# Side-chain preferences of a minibinder against a Rhodanobacteraceae phospholipid-binding protein

The target was a phospholipid-binding protein of the PBP family from Rhodanobacteraceae, or possibly one domain of it.

Target sequence: MRTLLSTLFFVAAAVSAQAADFKLAVDAGADGGFAQRFTYDGFGCTGQNLAPALHWEGVPAKARSLALTVYDPDAPTGSGWWHWVVLDLPAASTGLPQGGALPAGAFALRNDFGDTHWGGPCPPQGDKPHRYVFTVHALDVPDLGLPADASPAKAGFMIRQHTVGTAQVTLRYGR

The starting design was a 75-residue minibinder: RKRLEELFLELRDRVENGDPSVEEVRELLDEMIEAAGEDQGKLQFMAKLFLDAFENGDKKGMEDFYRMMEKYFAQ

Predicted structure:
């Protein structure tokens, strides 16, 4: 009887190890920040609005799709600023290339700049550096069933209802 | 929404075809924010960027604001 409990423990540990490492890396060309080419090209910002490359690994086995959000909680709007919201990413995907080309089936919502692509950092000059929170959300549904004109806030609510894991990186930018 | 669009068109006309003071521009932006409903916080933020562009003569920054508002009304 004591030997059977030890065997079950080893099986549980192996399963836990397989679920452990959902990780995100953002290649924004600077240590903890953004090289200028990834920053916005408007409202006094002089970047090139180039989407940084992203890499993720260790997606939970339960995931049926992914969502990517890029959110500035420090924008003084009462509801932050959504820089990029990508829905319906394949669960088997491992990243996005620099420039933000999306795999088949994935699409970007209209961000708070009014565009359906990456909107780079453009915090007000003189502000304390803003946080830009990149999150890949592993979801237990194959798609969220949201139309392309859904708001980022509604998408955030639906993502939360279906999330089974996240990988997150926070970058900072000030000017 | 309809009120917000009317105010936006008035703001653009005064800035591009008139010679408004900073205070006149601020007052129109405040009216737009009040008319924005659930979008008040985001418009307040964008209005700050516009006012800075106006004060500094940044025509590109003002044009960026106009385009964003036009996208908003085209939805």
């Amino acid at each position: 009887m004591r030997t059977l409990l030890s065997t079950l423990f080893f099986v549980a540990a192996a399963v836990s190890a397989q679920a452990a490492d959902f990780k995100l890396a953002v290649d924004a060309g600077a240590d903890g920040g953004f090289a200028q080419r990834f920053t916005y090209d408007g409202f006094g910002c002089t970047g090139q609005n180039l989407a940084p490359a992203l890499h993720w690994e260790g997606v939970p086995a339960k995931a049926r799709s992914l969502a990517l959000t890029v959110y500035d909680p420090d924008a003084p709007t009462g509801s932050g600023w959504w820089h990029w919201v990508v829905l319906d990413l394949p669960a088997a995907s491992t990243g996005l290339p620099q420039g933000g080309a999306l795999p088949a089936g994935a699409f970007a919502l209209r961000n708070d700049f009014g565009d359906t692509h990456w909107g780079g950092p453009c915090p007000p000059q003189g502000d304390k550096p803003h946080r830009y929170v990149f999150t890949v959300h592993a979801l237990d549904v194959p798609d969220l069933g949201l139309p392309a004109d859904a708001s980022p806030a509604k998408a955030g609510f639906m993502i939360r209802q279906h999330t089974v894991g996240t990988a997150q990186v926070t970058l900072r930018y000030g000017r | 929404r309809k009120r917000l669009e009317e105010l936006f068109l008035e703001l653009r006309d005064r800035v591009e075809n008139g010679d408004p003071s900073v205070e006149e521009v601020r007052e129109l932006l405040d009216e737009m924010i009040e008319a924005a409903g659930e979008d008040q916080g985001k418009l307040q933020f964008m209005a700050k960027l516009f006012l800075d562009a106006f004060e500094n003569g940044d025509k590109k920054g003002m044009e960026d604001f106009y385009r964003m508002m036009e996208k908003y009304f085209a939805q």

The site on the target consisted mostly of loops, including Asp41 to Gly44, Ala75 to Thr77, Arg110 to Gly114 and Cys122 to Asp127, with Trp81 and His130 contributed by strands. The binder faced it with helices 3 and 4. Each variant was compared with the best design so far, termed the template. All structures and binding effects were computed rather than measured, and may be mistaken.

## Helix 3 and the target loops

For binding to the target, D52Q was predicted to be highly beneficial. Binder Asp52, on helix 3, had made no stable contact, whereas Gln52 lay against target Pro124 and Gln125 and hydrogen-bonded to the Gln125 backbone. Binder Lys48 also gained contact with target Pro124 and a salt bridge to Asp127, and binder Phe45 reached target Ala75. The longer, neutral amide probably suited a backbone that aspartate could not engage. This variant became the template.

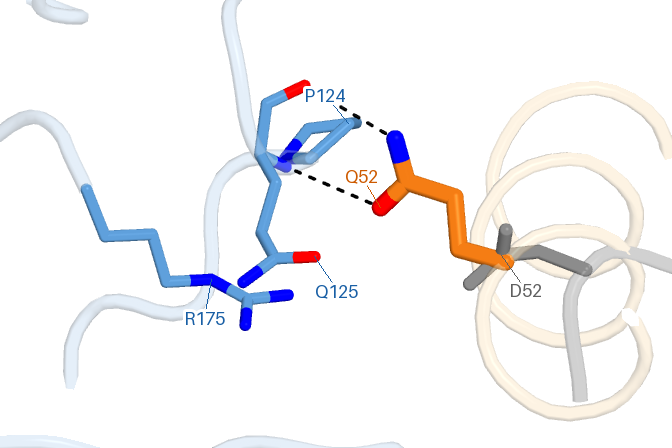
D52Q beside target Pro124, Gln125 and Arg175, with the old side chain in gray, the new one in orange and target residues in blue. Dashes in these pictures mark polar contacts in a single prediction; the description keeps to bonds found in a majority of the models.

Q52Y, when placed in the template, shifted predicted binding very unfavorably. The variant could not be placed reliably on the target, so its contacts were unknown. A rigid aromatic ring may have been unable to reproduce the fit and backbone hydrogen bond of glutamine, which was retained.

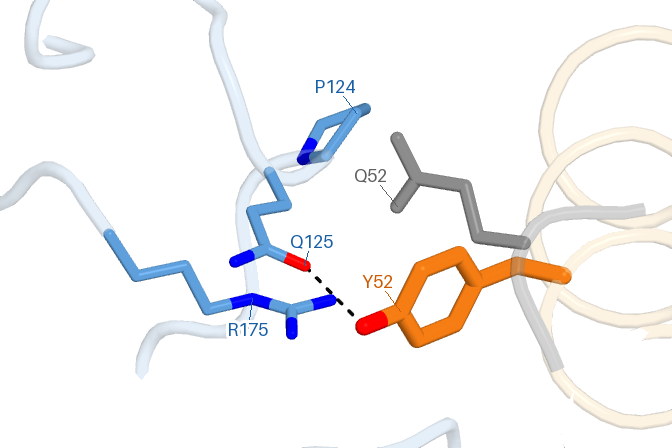
Q52Y beside target Pro124, Gln125 and Arg175.

Carrying A53N, the binder was predicted to bind better than the template. Ala53 on helix 3 had lacked a consistent partner, while Asn53 hydrogen-bonded to the backbone of target Phe43. This polar anchor apparently outweighed two lost contacts, binder Phe45 with target Pro76 and binder Leu49 with target Phe43. The substitution joined D52Q in the template.

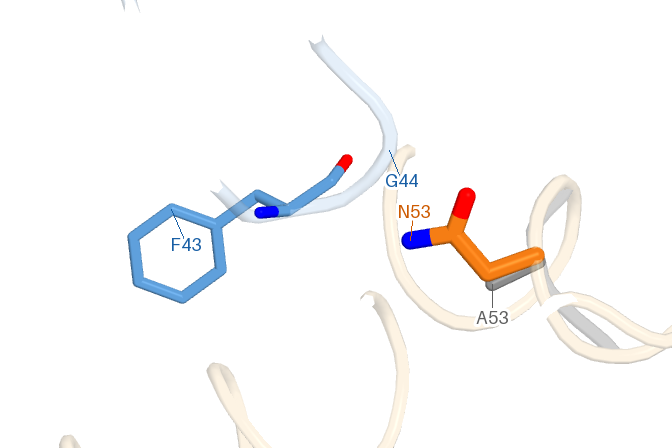
A53N beside target Phe43 and Gly44.

## The hydrophobic center and its charged rim

The K71R variant's affinity for the target was estimated to be close to that of the template. Binder Lys71, on helix 4, sat near the similarly charged target Arg110, and its replacement only grazed target Phe113 and Gly114. Arginine preserved the positive charge without finding a firm partner, and was not adopted.

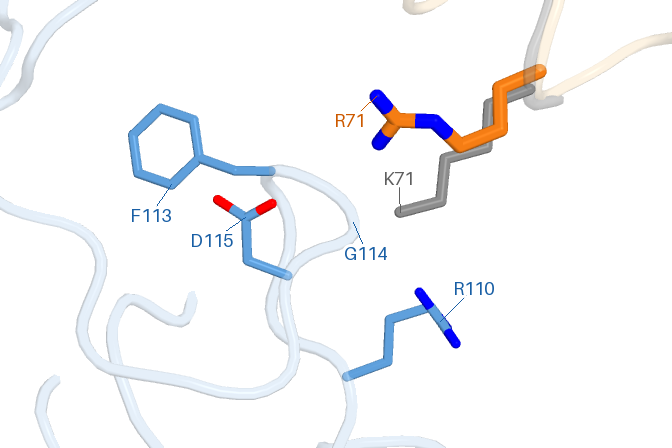
K71R with target Arg110, Phe113, Gly114 and Asp115.

For modelled binding, F45I was detrimental. Binder Phe45, on helix 3, rested against target Ala75, Trp81 and Pro124, whereas isoleucine met Ala75, Pro76 and Thr77. The smaller, branched side chain thus engaged a single loop, suggesting that the ring's value lay in bridging separate parts of the site. Phe45 was kept.

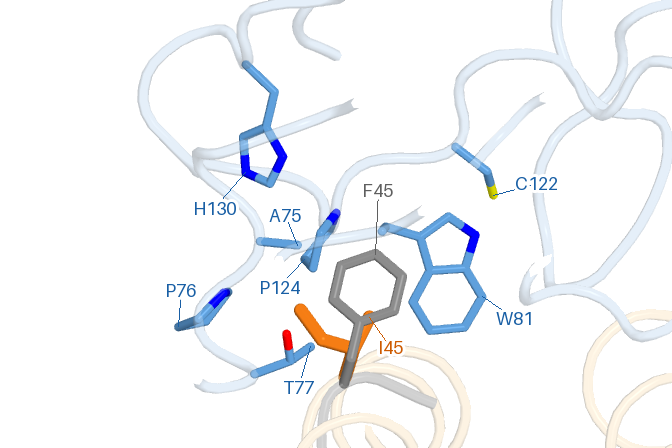
F45I among target Ala75, Pro76, Thr77, Trp81 and Pro124.

F65W, introduced into the template, shifted computed binding unfavorably. Binder Phe65, on helix 4, had only brushed target Phe43. Tryptophan packed against it, and binder Phe45 regained target Pro76. These added contacts did not explain the decline, and the variant was set aside.

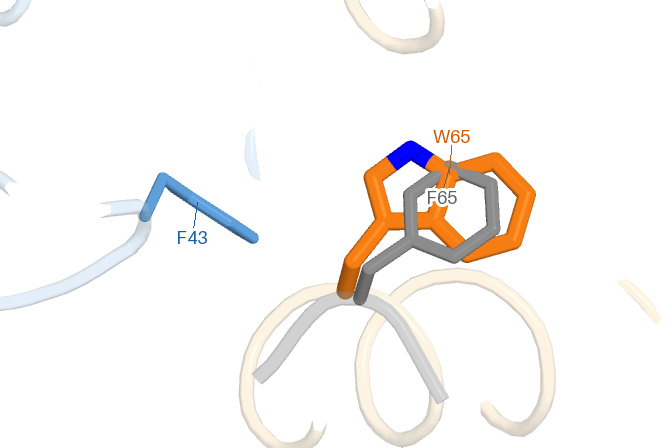
F65W beside target Phe43.

With M68Y, the binder was expected to bind much like the template. Met68 on helix 4 contacted target Phe43, and tyrosine extended this to Phe113. Binder Met46 also reached target Phe113, while binder Lys71 met target Gly114 and formed a salt bridge with Asp115. The broader footprint brought no evident advantage, so Met68 remained.

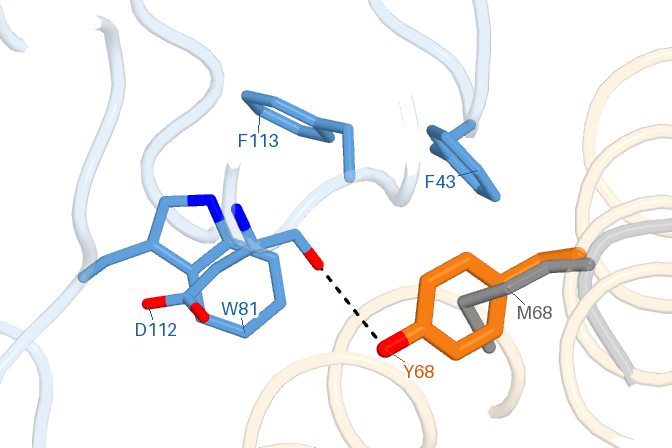
M68Y with target Phe43, Trp81, Asp112 and Phe113.

The affinity of the K60N variant was estimated to be near the template's. Binder Lys60, on helix 4, formed a salt bridge with target Asp41, whereas asparagine made no lasting contact. Binder Phe45 meanwhile exchanged target Ala75 for Pro76. The salt bridge probably contributed little, as is common when water competes for the charges, and the template was left unchanged.

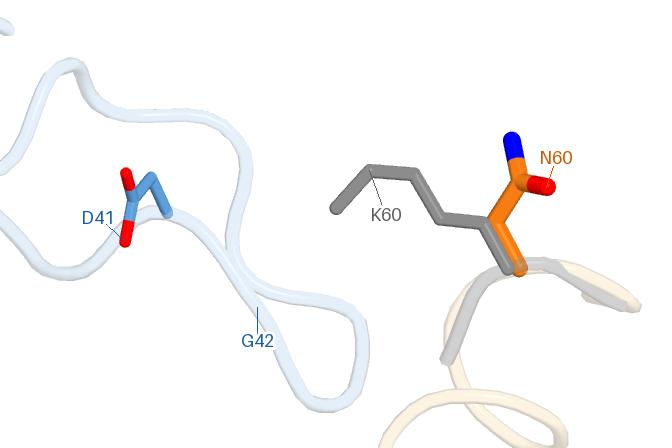
K60N beside target Asp41 and Gly42.

For binding to the target, F45K was predicted to be severely detrimental. No dependable model of the complex emerged, and the substitution was discarded. A charged, flexible chain was presumably a poor replacement for the ring that had lain against target Ala75, Trp81 and Pro124. As with isoleucine, the result pointed to a need for a broad nonpolar surface.

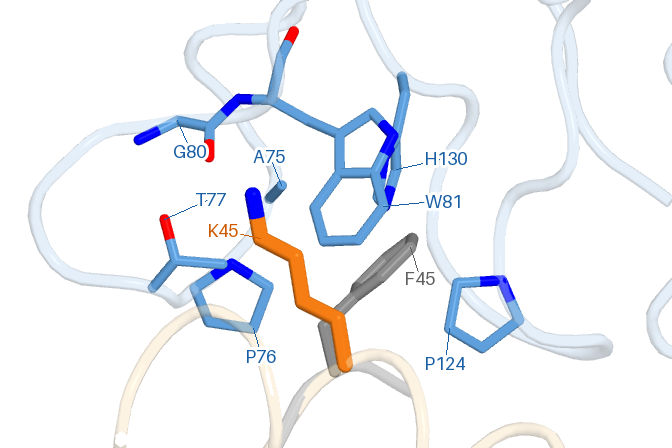
F45K laid onto the template's pose, among target Ala75, Pro76, Trp81 and Pro124.

## The surfaces facing target Phe43 and Pro124

L49S, when placed in the template, moved predicted binding sharply in the unfavorable direction. Binder Leu49, on helix 3, packed against target Pro124, but serine only skimmed Pro124 and Phe43. New contacts appeared, binder Lys42 with target Thr77 and binder Phe45 with target Pro76 and His130, yet evidently did not compensate. A small polar group probably could not cover the proline ring, and leucine was retained.

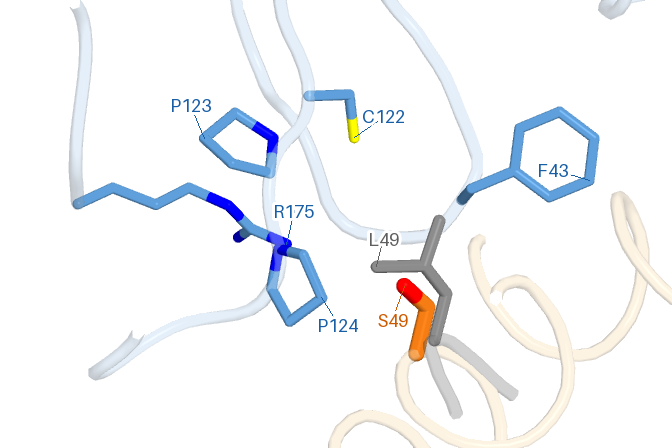
L49S with target Phe43, Cys122, Pro123 and Pro124.

Carrying L49P, the binder was modelled as binding far worse than the template. Proline made only marginal contact with target Phe43 and no longer met Pro124. Binder Lys48 and Gln52 also lost target Pro124, and the salt bridge to target Asp127 disappeared, although contacts formed elsewhere with target Pro76, Thr77 and Gly114. Besides removing leucine's bulk, proline may have distorted helix 3, since it lacks a backbone amide hydrogen. It was not carried forward.

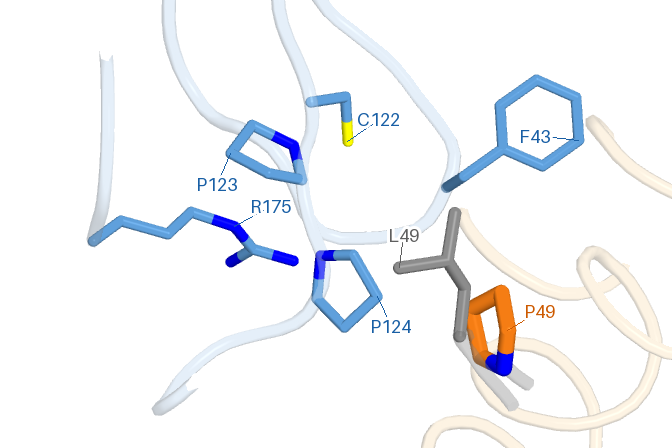
L49P with target Phe43, Cys122, Pro123 and Pro124.

The D64M variant's affinity was estimated to be far lower than that of the template. Binder Asp64, on helix 4, lay against target Gly42 and Phe43 and hydrogen-bonded to the Phe43 backbone. Methionine kept the packing and added target Tyr40, but lost the hydrogen bond. Among other shifts, target Phe43 lost binder Met46 and gained binder Leu49. Extra nonpolar contact apparently could not replace a well-placed polar group, so Asp64 stayed.

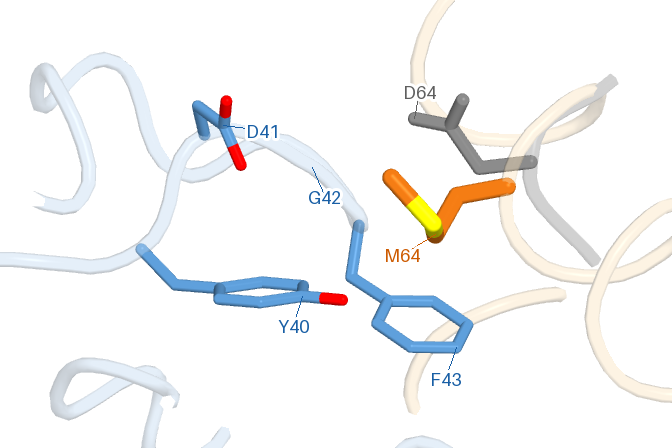
D64M beside target Tyr40, Asp41, Gly42 and Phe43.

For computed binding, K48R was neutral. At this helix 3 position, arginine reproduced both lysine's contact with target Pro124 and its salt bridge to Asp127. Either long, positively charged side chain seemed adequate, and the template kept lysine.

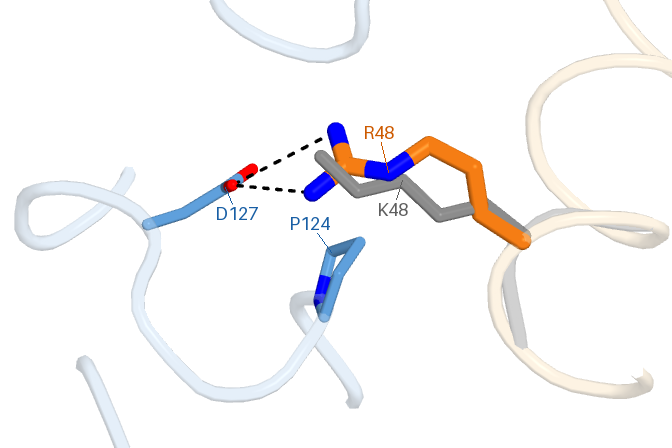
K48R beside target Pro124 and Asp127.

Placing L49G in the template produced a large unfavorable shift in predicted binding. Glycine offered nothing in place of leucine's contact with target Pro124. Binder Gln52 lost that proline too, and binder Asn56 lost its hydrogen bond to target Gln125, while the contacts gained elsewhere matched those in L49S. The variant was rejected, and the loss of leucine's packing offered a common explanation for serine, proline and glycine.

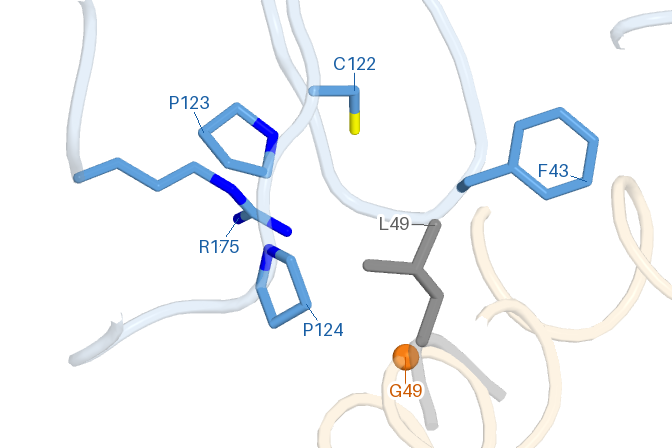
L49G with target Phe43, Cys122, Pro123 and Pro124.

Bearing M68I, the binder was predicted to bind far worse than the template. Isoleucine kept methionine's contact with target Phe43 and added Phe113, while binder Lys42 and Phe45 gained target Thr77 and Pro76, respectively. The contacts did not account for the result, since the tolerated tyrosine had met the same two phenylalanines. Branching next to the backbone may have fitted helix 4 poorly, and Met68 was kept.

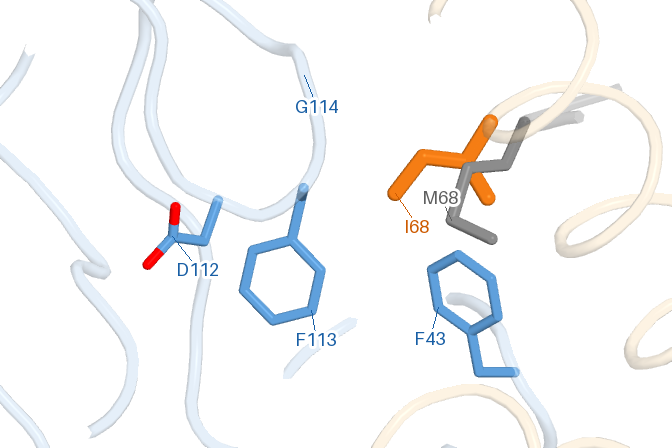
M68I with target Phe43, Asp112, Phe113 and Gly114.

The estimated affinity of the D64V variant fell far below the template's. Valine still touched target Gly42 and Phe43 but could not form aspartate's hydrogen bond, and binder Met46 again lost target Phe43. Gains elsewhere at target Pro76, Thr77 and His130 apparently did not offset this. Like methionine, valine was not adopted.

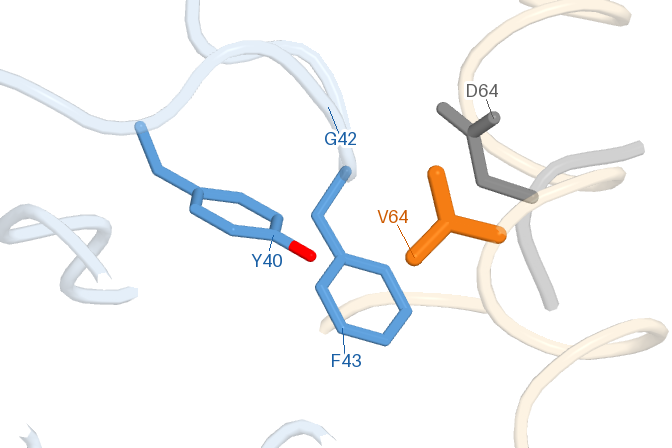
D64V beside target Tyr40, Gly42 and Phe43.

For binding to the target, D64E was predicted to be strongly detrimental. Glutamate preserved the charge, the packing against target Gly42 and Phe43, and the backbone hydrogen bond, so the contacts left the loss unexplained. Together with methionine and valine, it suggested that the position required aspartate's short reach as well as its polarity. Asp64 was retained.

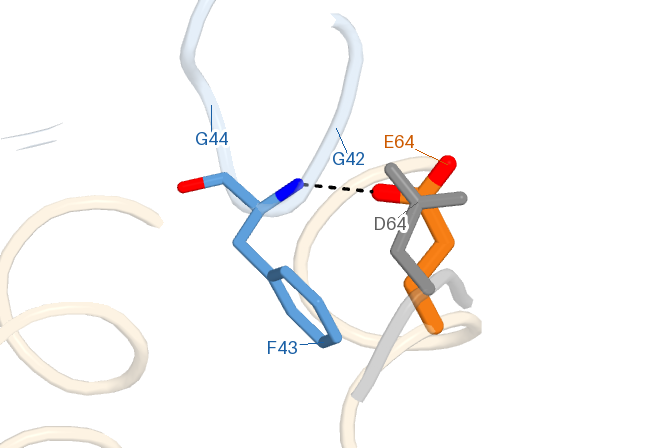
D64E beside target Gly42, Phe43 and Gly44.

## The interface as a whole

The best design carried D52Q and A53N. It was predicted to bind far better than the starting design, and its interface was modelled with confidence.

Final sequence: RKRLEELFLELRDRVENGDPSVEEVRELLDEMIEAAGEDQGKLQFMAKLFLQNFENGDKKGMEDFYRMMEKYFAQ

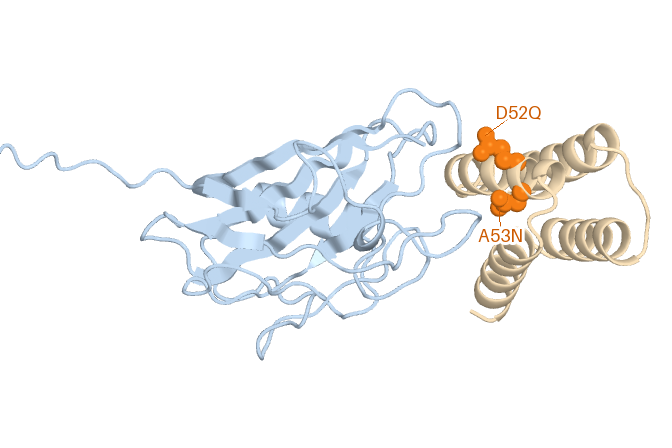
The final complex, with the target in pale blue, the binder in pale orange and the side chains introduced by D52Q and A53N as orange spheres.

The predictions favored a hydrophobic center bordered by hydrogen bonds to the target's loop backbones. In the center, binder position 45 was best served by an aromatic ring spanning target Ala75, Trp81 and Pro124, and position 49 by leucine's nonpolar bulk against target Pro124. Binder position 68 accepted methionine or tyrosine against target Phe43. Binder Lys42 and Met46 contacted target Trp81 but were not varied. Around this center, the preferred polar residues were binder Gln52, bonded to the backbone of target Gln125, and binder Asn53 and Asp64, bonded to that of target Phe43.

The binder's charged rim, at positions 48, 60 and 71, tolerated the substitutions tried without benefiting from them. The predictions argued against isoleucine or lysine at binder position 45, small or helix-breaking residues at 49, tyrosine at 52, tryptophan at 65, isoleucine at 68, and every replacement tried for Asp64, even glutamate. Overall, they favored giving unengaged positions an amide that could reach the target backbone, while extra nonpolar contact alone brought no gain.